Our target is the flavin prenyltransferase UbiX: MKKKIVVAITGASGAIYARLLLEKLSQLNDQIQEVAVVMSDNAKDVWRFELDNEDFSKYDYHFYAKNDFMAPFASGSARFDTMVIVPCSMGTLGRIAGGISDDLITRAADVILKERRKLILVARDTPLNLIHIRNMETVTEAGGIICPAIPSYYSKPKTIEELAMTVVNRVIDLIGLEHDSYRWSEE

We start from this 68-residue minibinder: HRLSPGERSEAEEAALERAIADHQREAQHILRILAENGFSLRTVRLIFADAPNPNFYDEFEEEARALQ

The predicted pose of the binder on its target:
């Protein structure tokens, strides 16, 4: 069954993970029915700062603003089966853990959780504190998946992009998509 | 002199090494918080079952043991 995926991009550091995920999903379109993207203004600023471009404006995805509650995935009836928040700020994590649904990202996360669908949080902040960890525990207990934005170096990555792809490839696996990414990074 | 695709300049190699070191430090910080606050291996596995680092749990056990 083809996936319907929400990708939410918050203003946490780590725009490279969002970029690489969007690019990877475009290569897997035979397994995907729809990708909807929510990107806040803060997330656009972080992207411009970290990646030195505005390439988010060039993707063929449908982009939604954080205040657009008319978006289809604000309702369980639209049957989006997976939501990825990449990167996920600790503020967004905390609002989800506290049951706060005051913008489109947290609203969509609330819908995914209550429908028993897959919520994946690529958690990013440095340094973390105990409150952040407790919030991760709460979301995990509610059925969410914490995928911290801490790359694996055991594959001996040769570039920053290969290092970041260790996180993105894990996210792709968690979504349940088939891919060949490991063979493409052998150089 | 231009680098071919896949080649790394000296600056890019240094940036990669710094990024790896930063992420290692970040992971160690998380492990220390978990161990210092008495999180069990069961709870750590529940929260971080899907972390990209496949050795995270072994590293947690080592950190928790070091604090004893």
């Amino acid at each position: 069954m083809k996936k319907k995926i929400v990708v939410a991009i918050t203003g946490a550091s780590g725009a490279i993970y969002a970029r690489l995920l969007l690019e990877k999903l475009s290569q897997l379109n035979d397994q995907i029915q729809e990708v909807a993207v929510v990107m806040s203004d803060n997330a656009k600023d972080v992207w411009r700062f970290e990646l030195d471009n505005e390439d988010f404006s060039k993707y063929d995805y449908h982009f939604y603003a954080k205040n657009d509650f008319m978006a289809p995935f604000a309702s369980g009836s639209a049957r989006f089966d997976t939501m990825v928040i990449v990167p996920c700020s600790m503020g967004t994590l905390g609002r989800i853990a506290g049951g706060i649904s005051d913008d489109l990202i947290t609203r969509a996360a609330d819908v995914i959780l209550k429908e028993r669908r897959k919520l994946i949080l690529v958690a990013r902040d440095t340094p973390l504190n105990l409150i952040h960890i407790r919030n991760m525990e709460t979301v995990t207990e509610a059925g969410g998946i914490i995928c911290p934005a801490i790359p694996s170096y055991y594959s001996k990555p040769k570039t920053i992009e290969e290092l970041a792809m260790t996180v993105v490839n894990r996210v792709i696996d968690l979504i349940g998509l088939e891919h060949d990414s490991y063979r493409w990074s052998e150089e | 002199h231009r680098l071919s695709p896949g080649e790394r300049s000296e600056a890019e190699e240094a940036a990669l090494e710094r990024a790896i070191a930063d992420h290692q430090r970040e992971a160690q910080h998380i492990l220390r918080i978990l161990a210092e606050n008495g999180f069990s291996l069961r709870t750590v596995r529940l929260i971080f079952a899907d972390a990209p680092n496949p050795n995270f749990y072994d590293e947690f056990e080592e950190e928790a043991r070091a604090l004893q």

None of these binders has been made or tested, so every structure and outcome here is computed rather than measured.

Each variant builds on the template, our best design so far. First, the binder gets methionine in place of Ala19, which grazes target Ile160 and Leu163, and tyrosine in place of Ile47, which rests against target Met136 and Glu137. After these changes, the binder is predicted to show a large loss in affinity. No reliable bound structure emerges. Perhaps a larger side chain doesn't fit, but we can't say which.

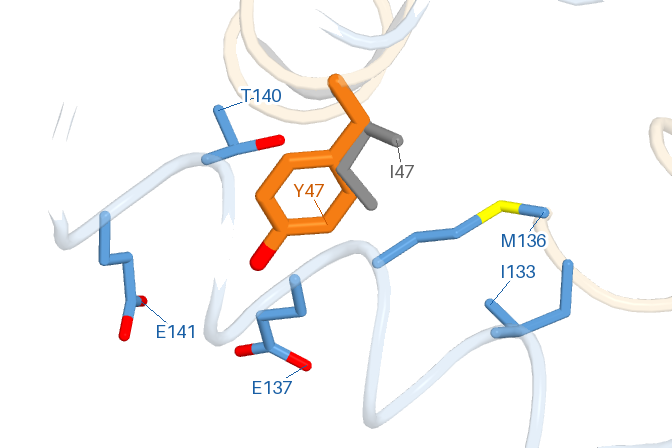
Tyrosine (orange) in place of binder Ile47 (gray), with target residues including Met136 and Glu137 in blue. In every panel, a dashed line is a polar contact in that particular model; a bond that most other predictions lack is treated as absent in the text.

Next comes leucine in place of Arg8, a loop residue that leans on target Lys158 and hydrogen-bonds to its backbone. This variant's predicted affinity stays about level with the template, so we keep arginine. Leucine holds the contact without the hydrogen bond, suggesting that the bond adds little.

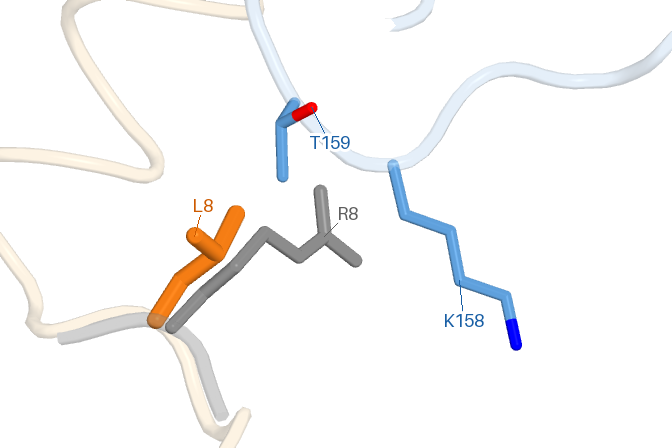
Leucine in place of binder Arg8, with target Lys158 and Thr159.

Let's talk about glutamate in place of both Ala15 and Arg42. Ala15, in the first helix, just reaches target Ile160, while Arg42, in the second, has no lasting contact. The pair is predicted to help binding and enters the template. Glu15 now lies against Ile160, and Glu42 stays off the interface. Longer reach at position 15 may help, though so might the added negative charge.

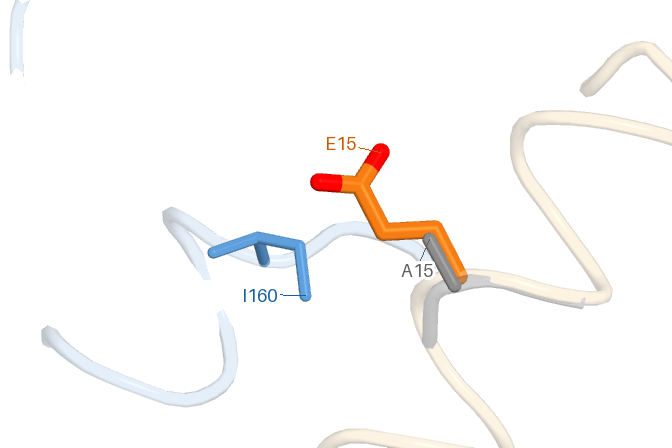
Glutamate in place of binder Ala15, with target Ile160.

Now take serine in place of that Glu15, plus leucine in place of Glu26, which touches target Thr126 and forms a salt bridge with target Arg124. Carrying these changes, the modelled complex appears less stable than the template. Serine hardly reaches Ile160, and leucine trades the salt bridge for packing against target Thr126, Leu128 and Ile150. Either lost interaction could be responsible.

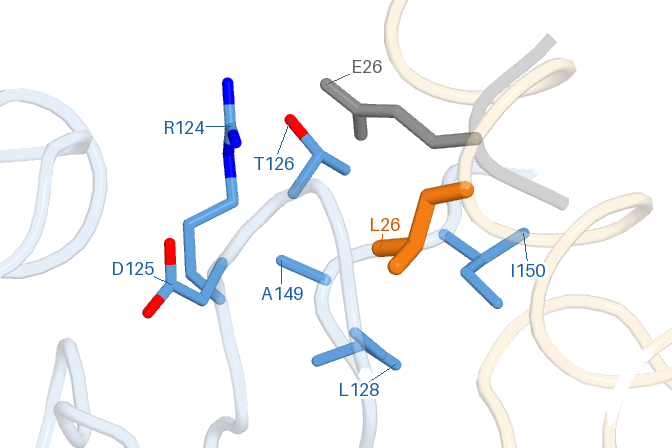
Leucine in place of binder Glu26, with target Arg124, Thr126, Leu128 and Ile150.

We move to phenylalanine in place of both His23, which sits against target Pro151, and Tyr57, off the interface in the third helix. Following these changes, the binder is expected to bind about as strongly as before, and the template stands. Phe23 adds a contact with target Leu163, but packing lost elsewhere may offset it.

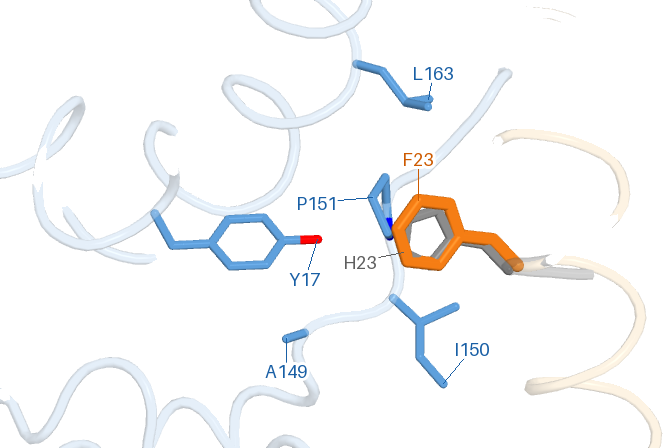
Phenylalanine in place of binder His23, with target Pro151 and Leu163.

What about serine in place of Ile47, the second helix's contact with target Met136 and Glu137? Against the template, this variant's predicted binding is judged far worse. The binder shifts, and Ser47 meets target Leu174 and makes a backbone hydrogen bond with target Ile146. Binder Phe48 also lets go of Met136. Isoleucine's hydrophobic bulk probably keeps this helix seated.

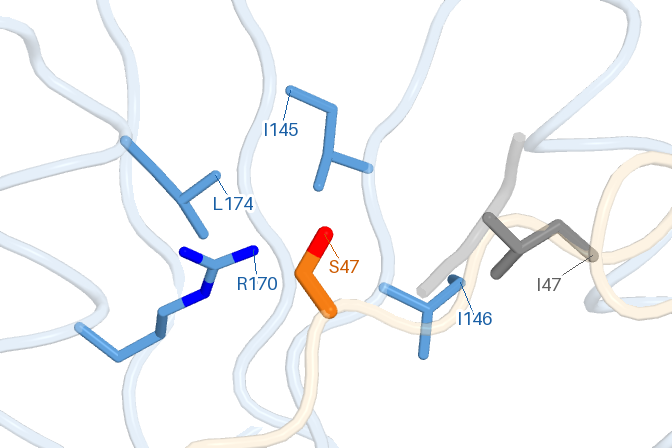
Serine in place of binder Ile47, with the old binder overlaid on the new pose beside target Ile146 and Leu174.

Consider alanine in place of Asn53, a loop residue that only brushes target Ile150, Ser152 and Tyr154. After this change, the binder is predicted to gain affinity, and it becomes the template. Alanine has no steady contact of its own here, but binder Glu26 and Pro52 pick up Ile150 while some other contacts fade. Removing a poorly engaged polar group may let the loop settle better.

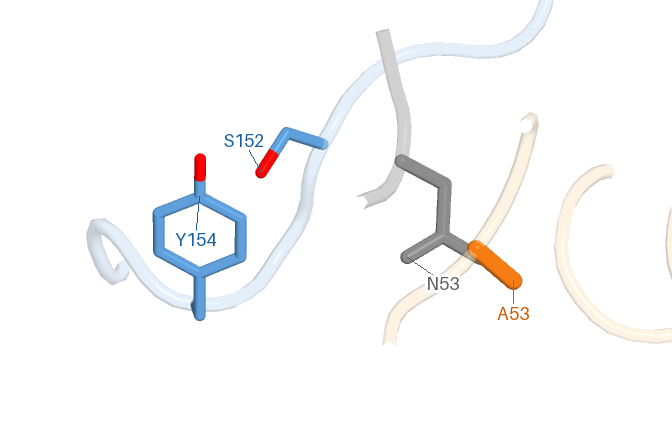
Alanine in place of binder Asn53, with target Ser152 and Tyr154.

Next we have alanine in place of Glu15, which touches target Ile160, and phenylalanine in place of Asp50, the loop's salt-bridge partner for target Arg170. This variant's computed affinity sinks below the template. Phe50 reaches target Ile145 and Leu174, and its backbone hydrogen-bonds to Arg170, but the charge pair is gone and Ala15 scarcely meets Ile160. The new packing apparently can't cover those combined losses.

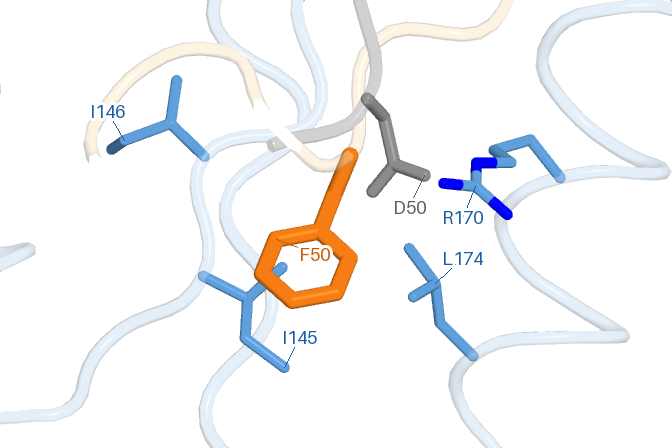
Phenylalanine in place of binder Asp50, with target Ile145, Arg170 and Leu174.

Let's look at methionine in place of Ala51, which currently has no steady contact, and glutamine in place of Pro52, which touches target Ile150. Together they are predicted to help binding, and both join the template. Met51 lies across target Pro148 and Ile150, while Gln52 meets target Ser152 and hydrogen-bonds to the backbone of target Thr166. A flexible hydrophobic chain and a polar amide plausibly suit this mixed surface, though we can't divide the credit.

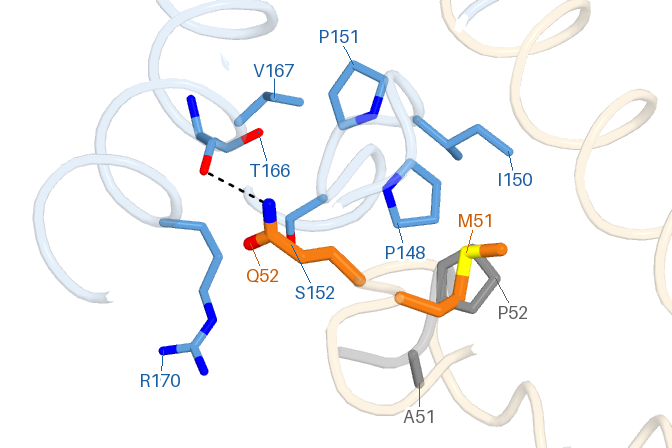
Methionine and glutamine in place of binder Ala51 and Pro52, with target Pro148, Ile150, Ser152 and Thr166.

In the same loop, take asparagine in place of Asp50, paired with target Arg170, and alanine in place of Met51, which covers target Pro148 and Ile150. With these changes, the modelled complex appears far less stable than the template. Asn50 hydrogen-bonds to Arg170 and the backbone of target Ile146, but has no charge, and Ala51 keeps only Ile150. Binder Gln52 also loses its bond to target Thr166. Lost charge, reduced packing or both could explain the drop.

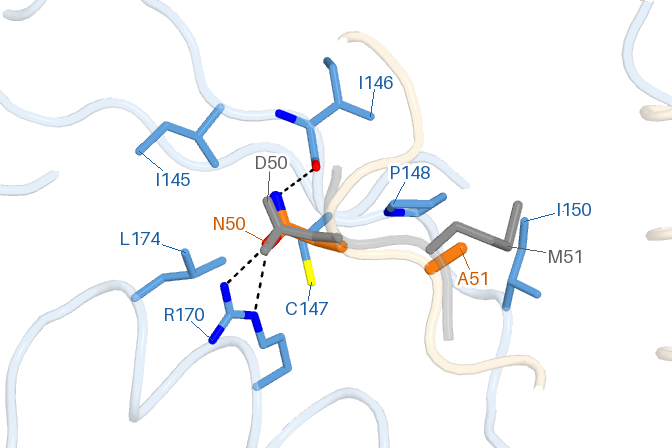
Asparagine and alanine in place of binder Asp50 and Met51, with target Pro148, Ile150 and Arg170.

Back on the first helix, we have phenylalanine in place of Leu34, which skims target Ile133, and glutamate in place of Asn37, which rests on target Leu130. Following these changes, the binder is expected to bind much more weakly. Phe34 presses against Ile133 and Glu37 keeps Leu130, so the local contacts don't explain it. Contacts lost along the helix hint at poorer seating.

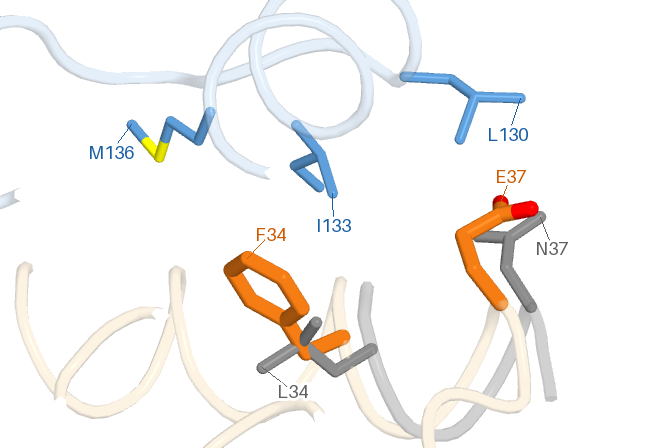
Phenylalanine and glutamate in place of binder Leu34 and Asn37, with target Leu130 and Ile133.

Then comes phenylalanine in place of Ile30, which touches target Leu128, with valine in place of Asn37, beside target Leu130. Compared with the template, predicted binding is judged far worse. Yet both residues reach more of the target: Phe30 adds Ile133, Pro148 and Ile150, and Val37 adds Ile133 and Arg134. Meanwhile, binder Leu16 and His23 lose contacts, so the new packing may come at the expense of the helix's other end.

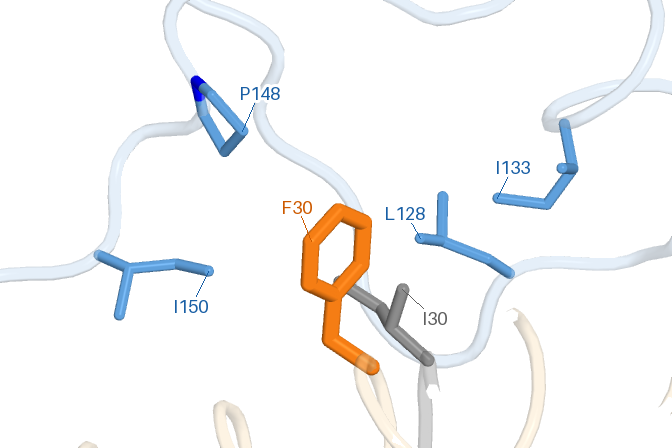
Phenylalanine in place of binder Ile30, with target Leu128, Ile133, Pro148 and Ile150.

Serine in place of Ile47 comes up again, now beside the remodelled loop, with isoleucine still against target Met136 and Glu137. After this change, the binder is predicted to show a steep loss in affinity. It shifts as before, bringing Ser47 to target Ile146 and Leu174. The new loop seems unable to replace this hydrophobic anchor.

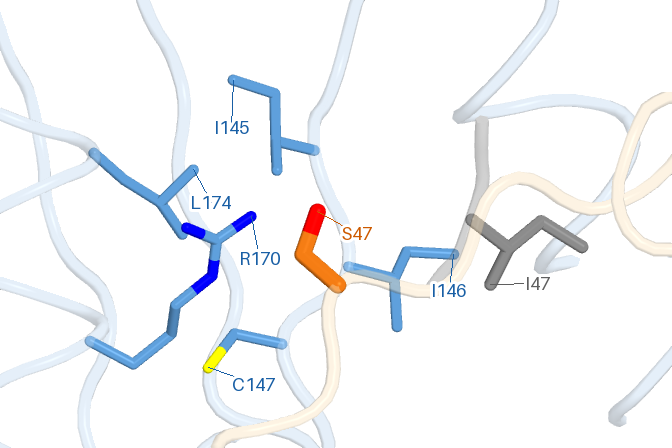
Serine in place of binder Ile47, with the old binder overlaid on the new pose near target Ile146, Cys147 and Leu174.

Now consider proline in place of Glu26, which in this template hydrogen-bonds to target Thr126 and touches target Ile150. This variant's predicted affinity sinks far below the template. Proline keeps only Ile150. It also lacks the backbone amide hydrogen that a helix relies on, so it may distort the first helix as well.

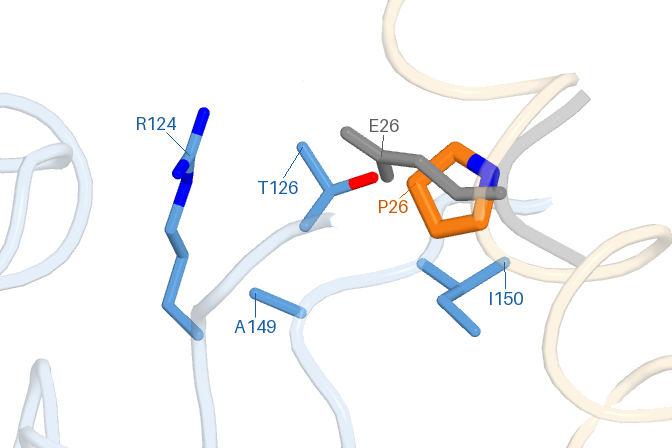
Proline in place of binder Glu26, with target Thr126 and Ile150.

Let's turn to isoleucine in place of Leu46, a second-helix residue in glancing contact with target Thr140. It is predicted to hurt binding badly. Isoleucine touches Thr140 just as lightly, so that contact offers no explanation. Branching next to the backbone might disturb the helix, which would fit the distant contacts lost with target Tyr153 and Pro157.

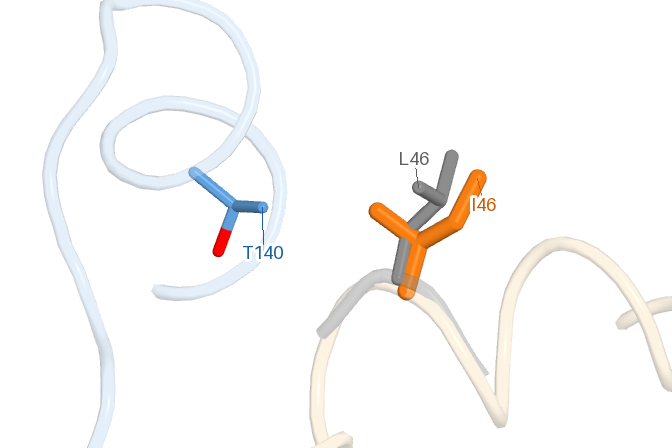
Isoleucine in place of binder Leu46, with target Thr140.

Take glutamine in place of Phe39, which sits between the first two helices, against target Leu130, Ile133 and Arg134. Carrying this change, the modelled complex appears much less stable than the template. There is no dependable bound structure to inspect. A polar amide is probably a poor substitute for an aromatic ring on this largely hydrophobic patch.

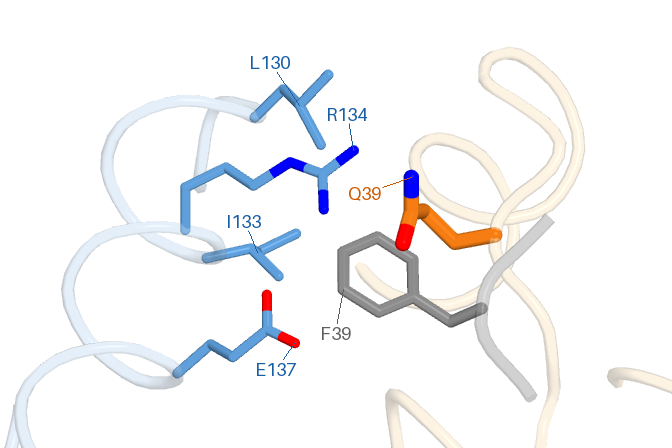
Glutamine in place of binder Phe39, with target Leu130, Ile133 and Arg134.

Our best design therefore carries Glu15, Glu42, Met51, Gln52 and Ala53. Its interface is confidently modelled, and it is predicted to bind far better than the start: HRLSPGERSEAEEAELERAIADHQREAQHILRILAENGFSLETVRLIFADMQAPNFYDEFEEEARALQ

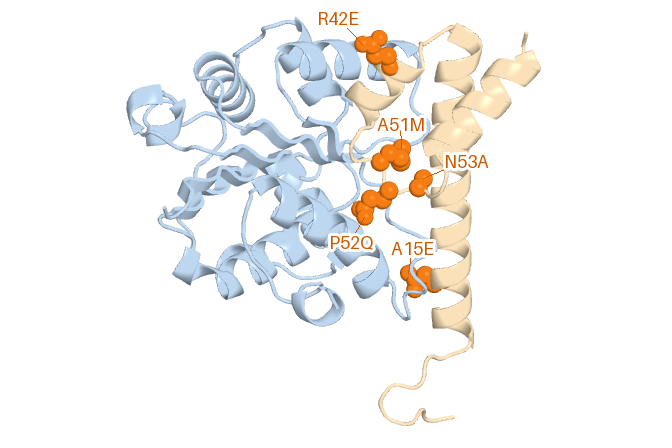
The final complex, with the target pale blue, the binder pale orange and side chains that differ from the start as orange spheres.

So what does UbiX want from a binder? The predictions favor a long, undisturbed first helix, with Glu15, Leu16 and Ile20 covering the patch around target Ile160 and Leu163, Glu26 offering a polar partner to target Thr126, and Ile30 and Ile33 lying along target Leu128 to Ile133. They favor hydrophobic anchors too: an aromatic ring at binder position 39, and isoleucine at 47 against target Met136.

In the binder's following loop, they favor a negative charge at 50 for target Arg170, a long hydrophobic chain at 51, a hydrogen-bonding amide at 52 and a small residue at 53, though only that last preference comes from a single change.

They argue against polar replacements for the anchors, proline within the first helix and isoleucine at 46. Less certainly, since those changes came in pairs, they discourage extra bulk at 19, 30 or 34. New local contacts can accompany weaker predicted binding, so always check what the rest of the interface gives up.